Scientist: The target is a GNAT family acetyltransferase from Actinomycetes: MSTVIFRTARLSVRPFEPTDAAAAFSMWADPEVCRFTGDEPPGDIDVIIADIPRWQAVAGRGPGCGFWAVTTHDAVFVGDVYVRPAGGPAGEHEVGWHLARHCWGRGYATELAIGAMAHARRGGIERLVALIHPEHAASRRVAEKAGMTFEGLSDRYDPDDPPVAVFAAPPPASAGS

The starting minibinder is: MSEKIKILKKVIKVAQSYLTELLDQLKNGDGDPEELAREARASQNLLGAAREQLEKAKKEAEQ

In silico complex, binder last:
């Protein structure tokens, strides 16, 4: 049924499944998880259930794209990770992640960011950014630890929103083929 | 009834209602038809997966 999209040392990344709804709801219902997302916590699991097809549909946006569930290798839900068109300059894609609060402080977000960047590269994505709330120190540190470079604040991705901190993945390693 | 069965029944009910809404939007020309079609296909796949998992869970509960 579900195909593993990629693995890290400790984590498996796969499409969302119907039974992820409860764990995803528990994660998003935590106000600390939502603190820097600009969204209110969902009041009802129905909101999350309606989101699952929207998340699953991201894979149709091109090679390397998706919005995926993250588990430990023994199938315990950890959160989500995504790669999708950024909505700004043509050809630019964004990477992002959210973890259930009990999974924080274990290096999982850095591990996921590195794995997602590698996955995006395999899909032919050359320009990948993380778009991070300027005050979200933990996510900014994750981007730095994953080897991303801060490029400044920008509102070019959504002019109706406040500027975000832009972190760019390093250019592809192979230049001489 | 197990929590898994309860969740799967809820997913089926909510996803069916959402699929109906998406199909109405496509019929009325409301929104981006390519995005709506991708979401509708994903909703159909989610419903199929949820129904299959529900039947398996019911059979396991009969053990």

All structures and binding outcomes here are computed, and none has been checked by experiment.

The first variant has binder substitutions R38->Y and E52->Y. R38 rests on target G60, near the like charge of target R61, while E52 has no lasting contact. What happens?

Colleague: Predicted affinity falls. Y38 still meets target G60, and Y52 finds no steady partner. Removing a possible repulsion isn't enough, and the contacts don't explain the loss.

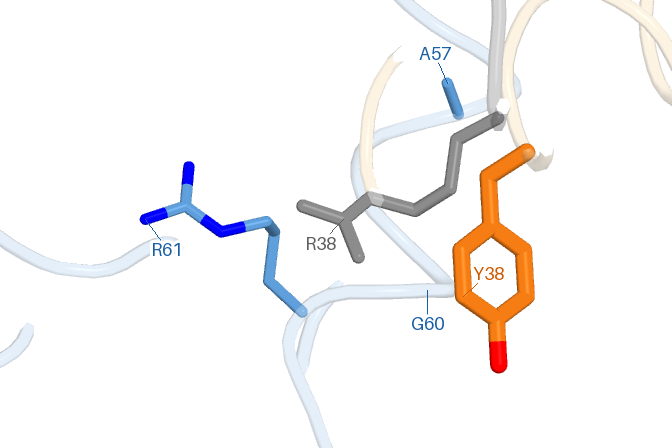
R38->Y beside target A57, G60 and R61, with the old side chain gray, the new one orange and target residues blue. Dashes in these pictures mark polar contacts in a single prediction; some don't hold up in repeat predictions, and the text doesn't count them.

Scientist: What about A15->V with S43->L? A15 grazes target I49, and S43 sits against target P53.

Colleague: Predicted binding is far weaker, with no reliable placement of the binder. Either larger side chain might crowd the interface.

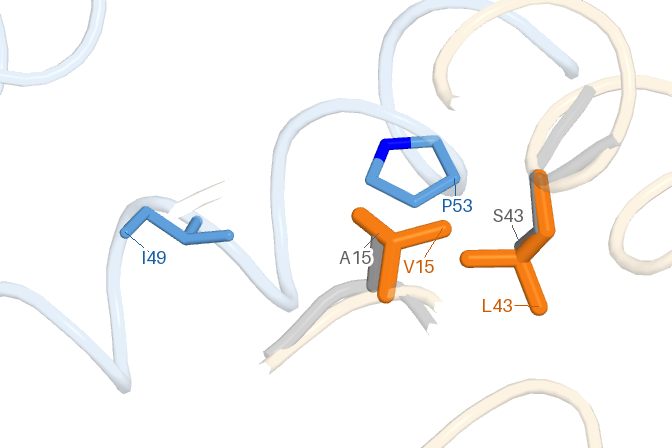
S43->L and A15->V with target I49 and P53.

Scientist: And L8->E with Y18->Q? L8 touches target T19; Y18 lies against target P53 and R54, hydrogen-bonding to the latter.

Colleague: The modelled interface deteriorates sharply, and the binding geometry is uncertain. Both substitutions remove nonpolar surface from the first helix, a plausible cause.

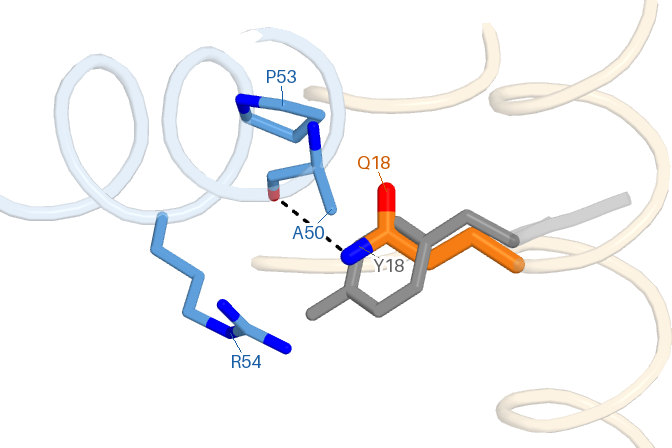
Y18->Q near target A50, P53 and R54.

Scientist: How does K10->F fare? The lysine lies along target I45 and I49 and forms a salt bridge with target D46.

Colleague: It comes out far behind in the prediction, without a dependable pose. Phenylalanine could suit the isoleucines but cannot pair with aspartate, suggesting that the charge matters.

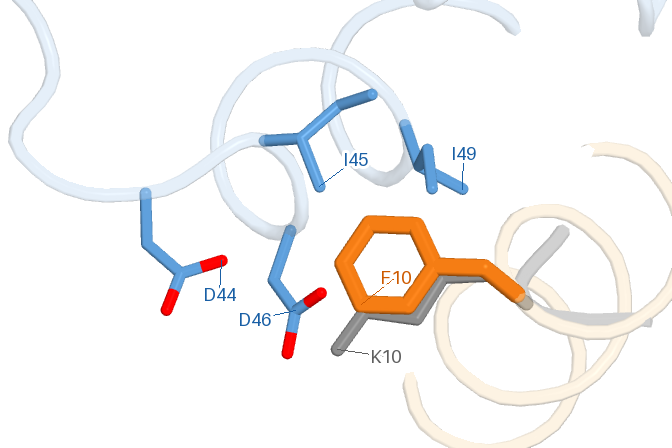
K10->F overlaid on the earlier pose, with target D44, I45, D46 and I49.

Scientist: What of V14->A and S43->A? V14 contacts target D46 and I49, and S43 meets target P53.

Colleague: Predicted affinity falls steeply, so the starting design remains the running best. No trustworthy pose emerges. Trimming the valine may leave a gap, though serine's hydroxyl is lost too.

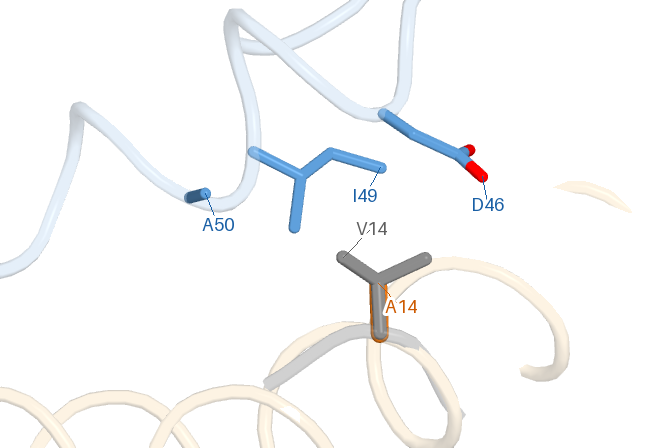
V14->A overlaid on the earlier pose, with target D46, I49 and A50.

Scientist: Next is Y18->F with A40->I. Y18 has its contacts with target P53 and R54, and A40 has no steady partner.

Colleague: The modelled interface improves, making this the running best. F18 keeps both contacts without the hydrogen bond, I40 stays uninvolved, and binder S43 loosens from target P53. The ring seems more important than the hydroxyl, but either substitution could supply the gain.

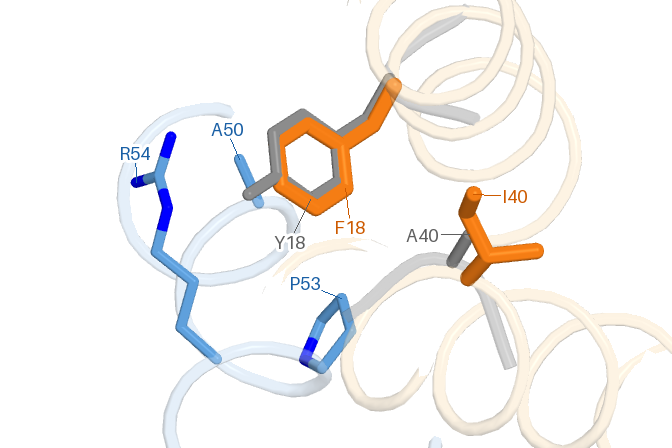
Y18->F and A40->I with target A50, P53 and R54.

Scientist: From there, what do L8->M and A42->L do? L8 meets target T19, and A42 faces target P53.

Colleague: Predicted binding is much weaker, and the binder cannot be placed reliably. Leucine may not fit the alanine's space, although methionine could contribute.

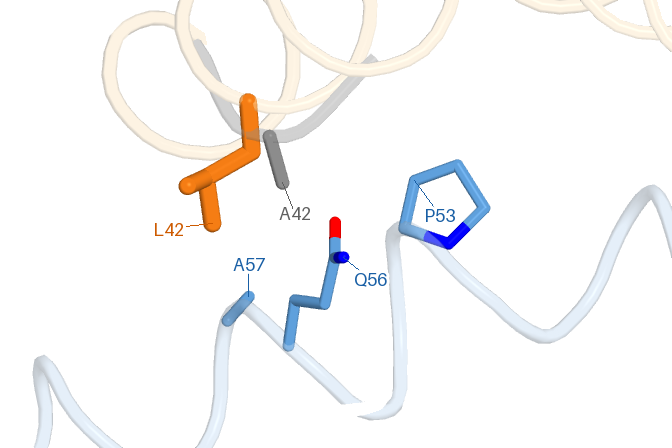
A42->L beside target P53, Q56 and A57.

Scientist: And R51->K, where the arginine makes no sustained target contact?

Colleague: Predicted affinity is essentially unchanged, and R51 stays. Lysine keeps the charge and likewise engages nothing steadily, which probably explains the tie.

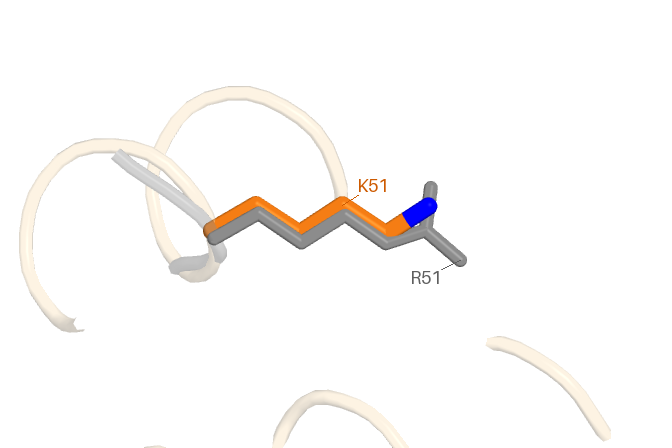
R51->K, with no target residue close enough to draw.

Scientist: How about S43->T with Q53->M? S43 now only brushes target P53, and Q53 leans on target P18.

Colleague: The pair comes out ahead in the prediction and is carried forward. T43 settles against target P53, while M53 reaches target P18 and T19. Both offer more nonpolar surface to a proline ring, so either may help.

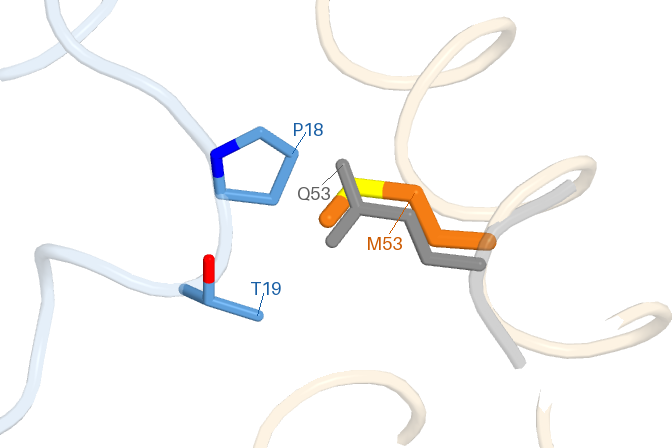
Q53->M with target P18 and T19.

Scientist: What follows from K10->E and A42->H? K10 still pairs with target D46 beside target I45 and I49; A42 touches target P53.

Colleague: Predicted affinity falls a long way, leaving no credible pose. Glutamate probably repels target D46, and histidine may crowd the proline.

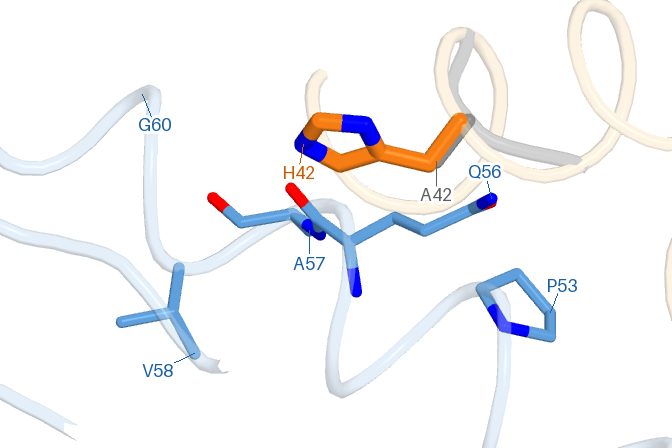
A42->H overlaid on the earlier pose, with target P53, Q56, A57, V58 and G60.

Scientist: Consider A50->S with M53->E. Both old residues contact target P18, and M53 also touches target T19.

Colleague: The modelled interface deteriorates. S50 stays on target P18, but E53 has no steady contact and binder A49 leaves that proline. Binder L8 gains contact with it, and binder E35 forms a salt bridge with target R61. These apparently don't offset a more polar surface around the proline.

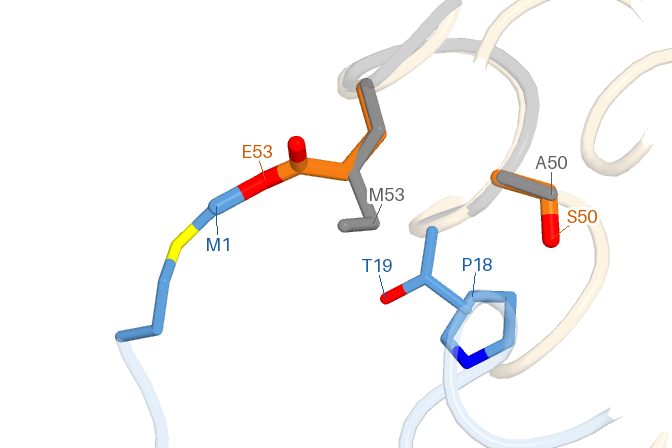
M53->E and A50->S near target M1, P18 and T19.

Scientist: What about K10->R, given the lysine's contacts with target I45, D46 and I49?

Colleague: Predicted binding is stronger, and R10 joins the running best. It retains the salt bridge to target D46 and contact with target I49, though not I45. Arginine's longer reach and broad charged group may suit the aspartate better.

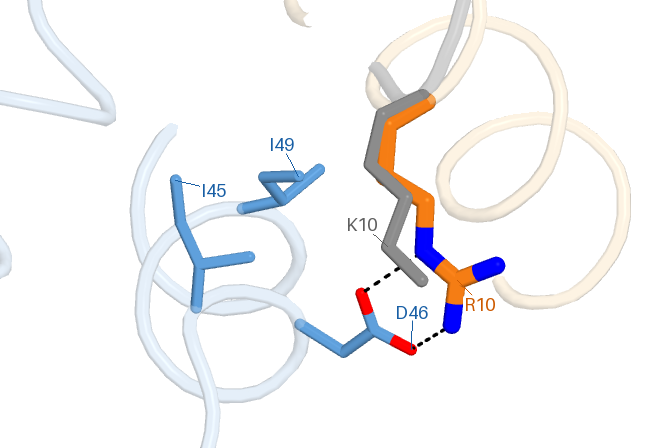
K10->R with target I45, D46 and I49.

Scientist: And V14->K with M53->K? V14 sits on target D46 and I49, and M53 now lies against target E17 and P18.

Colleague: This variant lands far behind in the prediction, with its placement unresolved. Despite the nearby acids, charged side chains may be poor replacements for nonpolar packing at one or both sites.

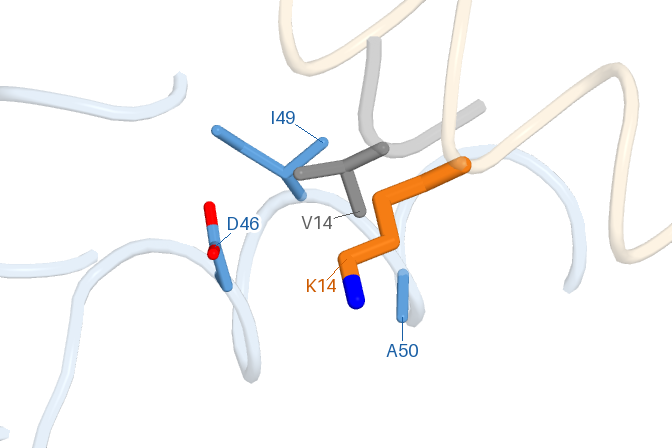
V14->K beside target D46, I49 and A50.

Scientist: Then I7->L and K58->Q? I7 only skims target P18, A22 and I45, while K58 has no regular contact.

Colleague: Predicted affinity rises, and both are kept. L7 rests on target T19, Q58 remains uninvolved, and binder V11 loses contact with target P18. Leucine's branching may fit better, but its effect isn't isolated.

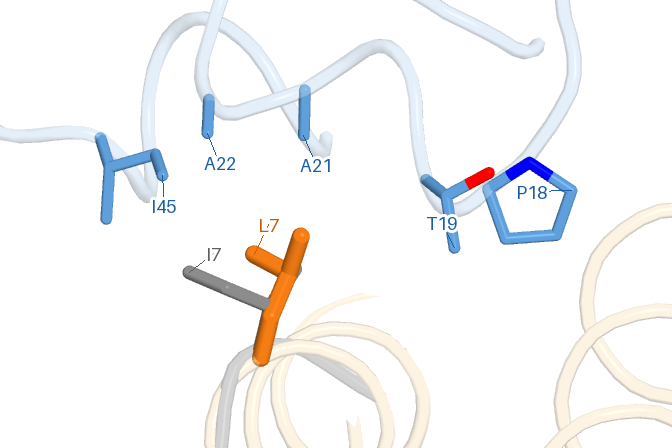
I7->L among target P18, T19, A21, A22 and I45.

Scientist: What does L8->T do to the leucine's contact with target T19?

Colleague: Predicted binding is weaker. T8 hardly reaches target T19, although binder V11 regains target P18. Threonine is probably too short to cover the same surface.

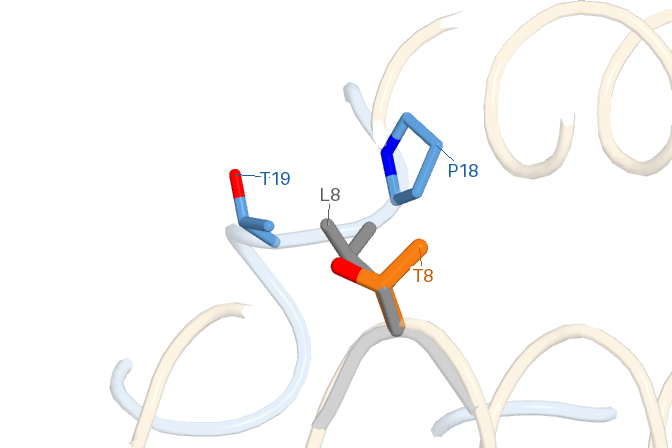
L8->T with target P18 and T19.

Scientist: How do K9->Q and Q44->K compare? Neither old residue consistently touches the target.

Colleague: They come out about level in the prediction and aren't adopted. The new residues also lack steady contacts, so the target probably feels little difference.

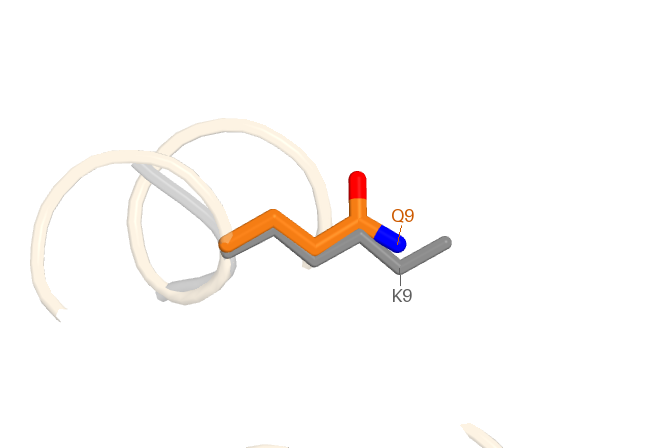
K9->Q, with no target residue near enough to show.

Scientist: What about A42->W alone? The alanine now contacts target P53 and A57.

Colleague: The modelled interface deteriorates greatly. W42 keeps those contacts and adds target Q56, but binder R38 loses target G60. The large ring may push its neighbours away, consistent with the variants containing leucine or histidine here.

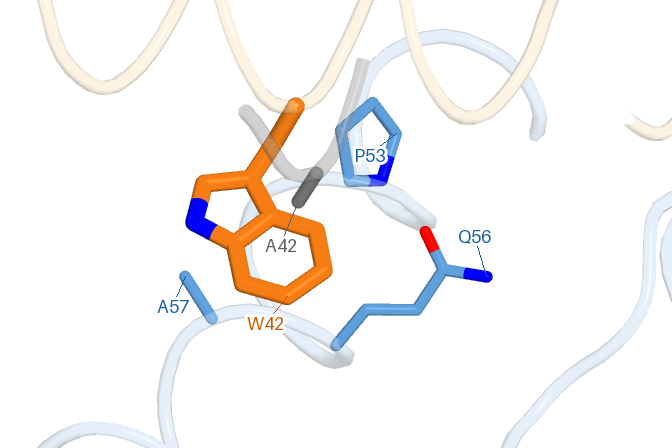
A42->W against target P53, Q56 and A57.

Scientist: And R38->A? The arginine lies against target G60 and R61, close to the latter's positive charge.

Colleague: Predicted affinity falls. A38 merely grazes target A57. Arginine's packing seems to outweigh any repulsion, though the tyrosine variant suggests that touching target G60 may not suffice.

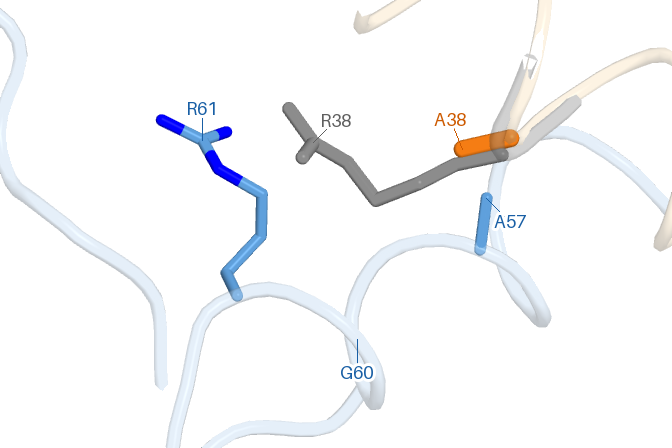
R38->A near target A57, G60 and R61.

Scientist: Which design is best overall?

Colleague: The one carrying I7->L, K10->R, Y18->F, A40->I, S43->T, Q53->M and K58->Q. Its interface is confidently modelled, and its predicted binding is far stronger than the starting design's: MSEKIKLLKRVIKVAQSFLTELLDQLKNGDGDPEELAREIRATQNLLGAAREMLEKAQKEAEQ

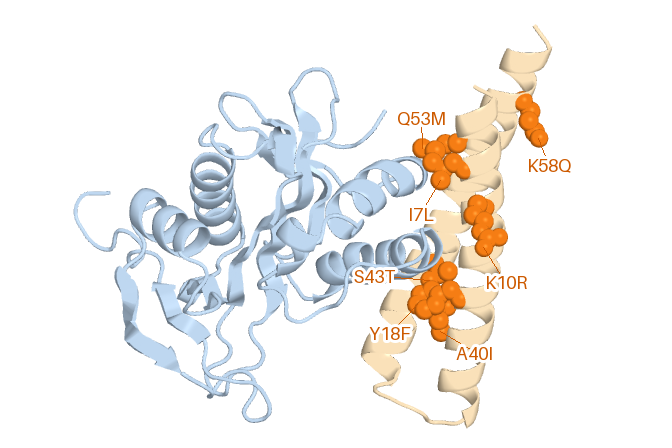
The final complex, with the target pale blue, the binder pale orange and side chains that differ from the start as orange spheres.

Scientist: So what does this target want from a binder?

Colleague: The predictions favor two helices with largely nonpolar contacts and a few well-placed charges. On the binder's first helix, that means leucines at 7 and 8 against target T19, a positive residue at 10, preferably arginine, for target D46, valines at 11 and 14 on target I49, and an aromatic ring at 18 over target A50, P53 and R54.

On the second, they favor arginine at 38 beside target G60 and R61, a small alanine at 42 and threonine at 43 against target P53, and methionine at 53 by target P18. Binder L46 spans both prolines, binder A49 and A50 meet target P18, and binder E35 pairs with target R61, though none is tested alone.

Single substitutions argue against losing the charge at 10, shortening 8 or 38, and adding bulk at 42. Paired ones suggest, less firmly, avoiding charges at 14 and 53 and keeping the ring at 18.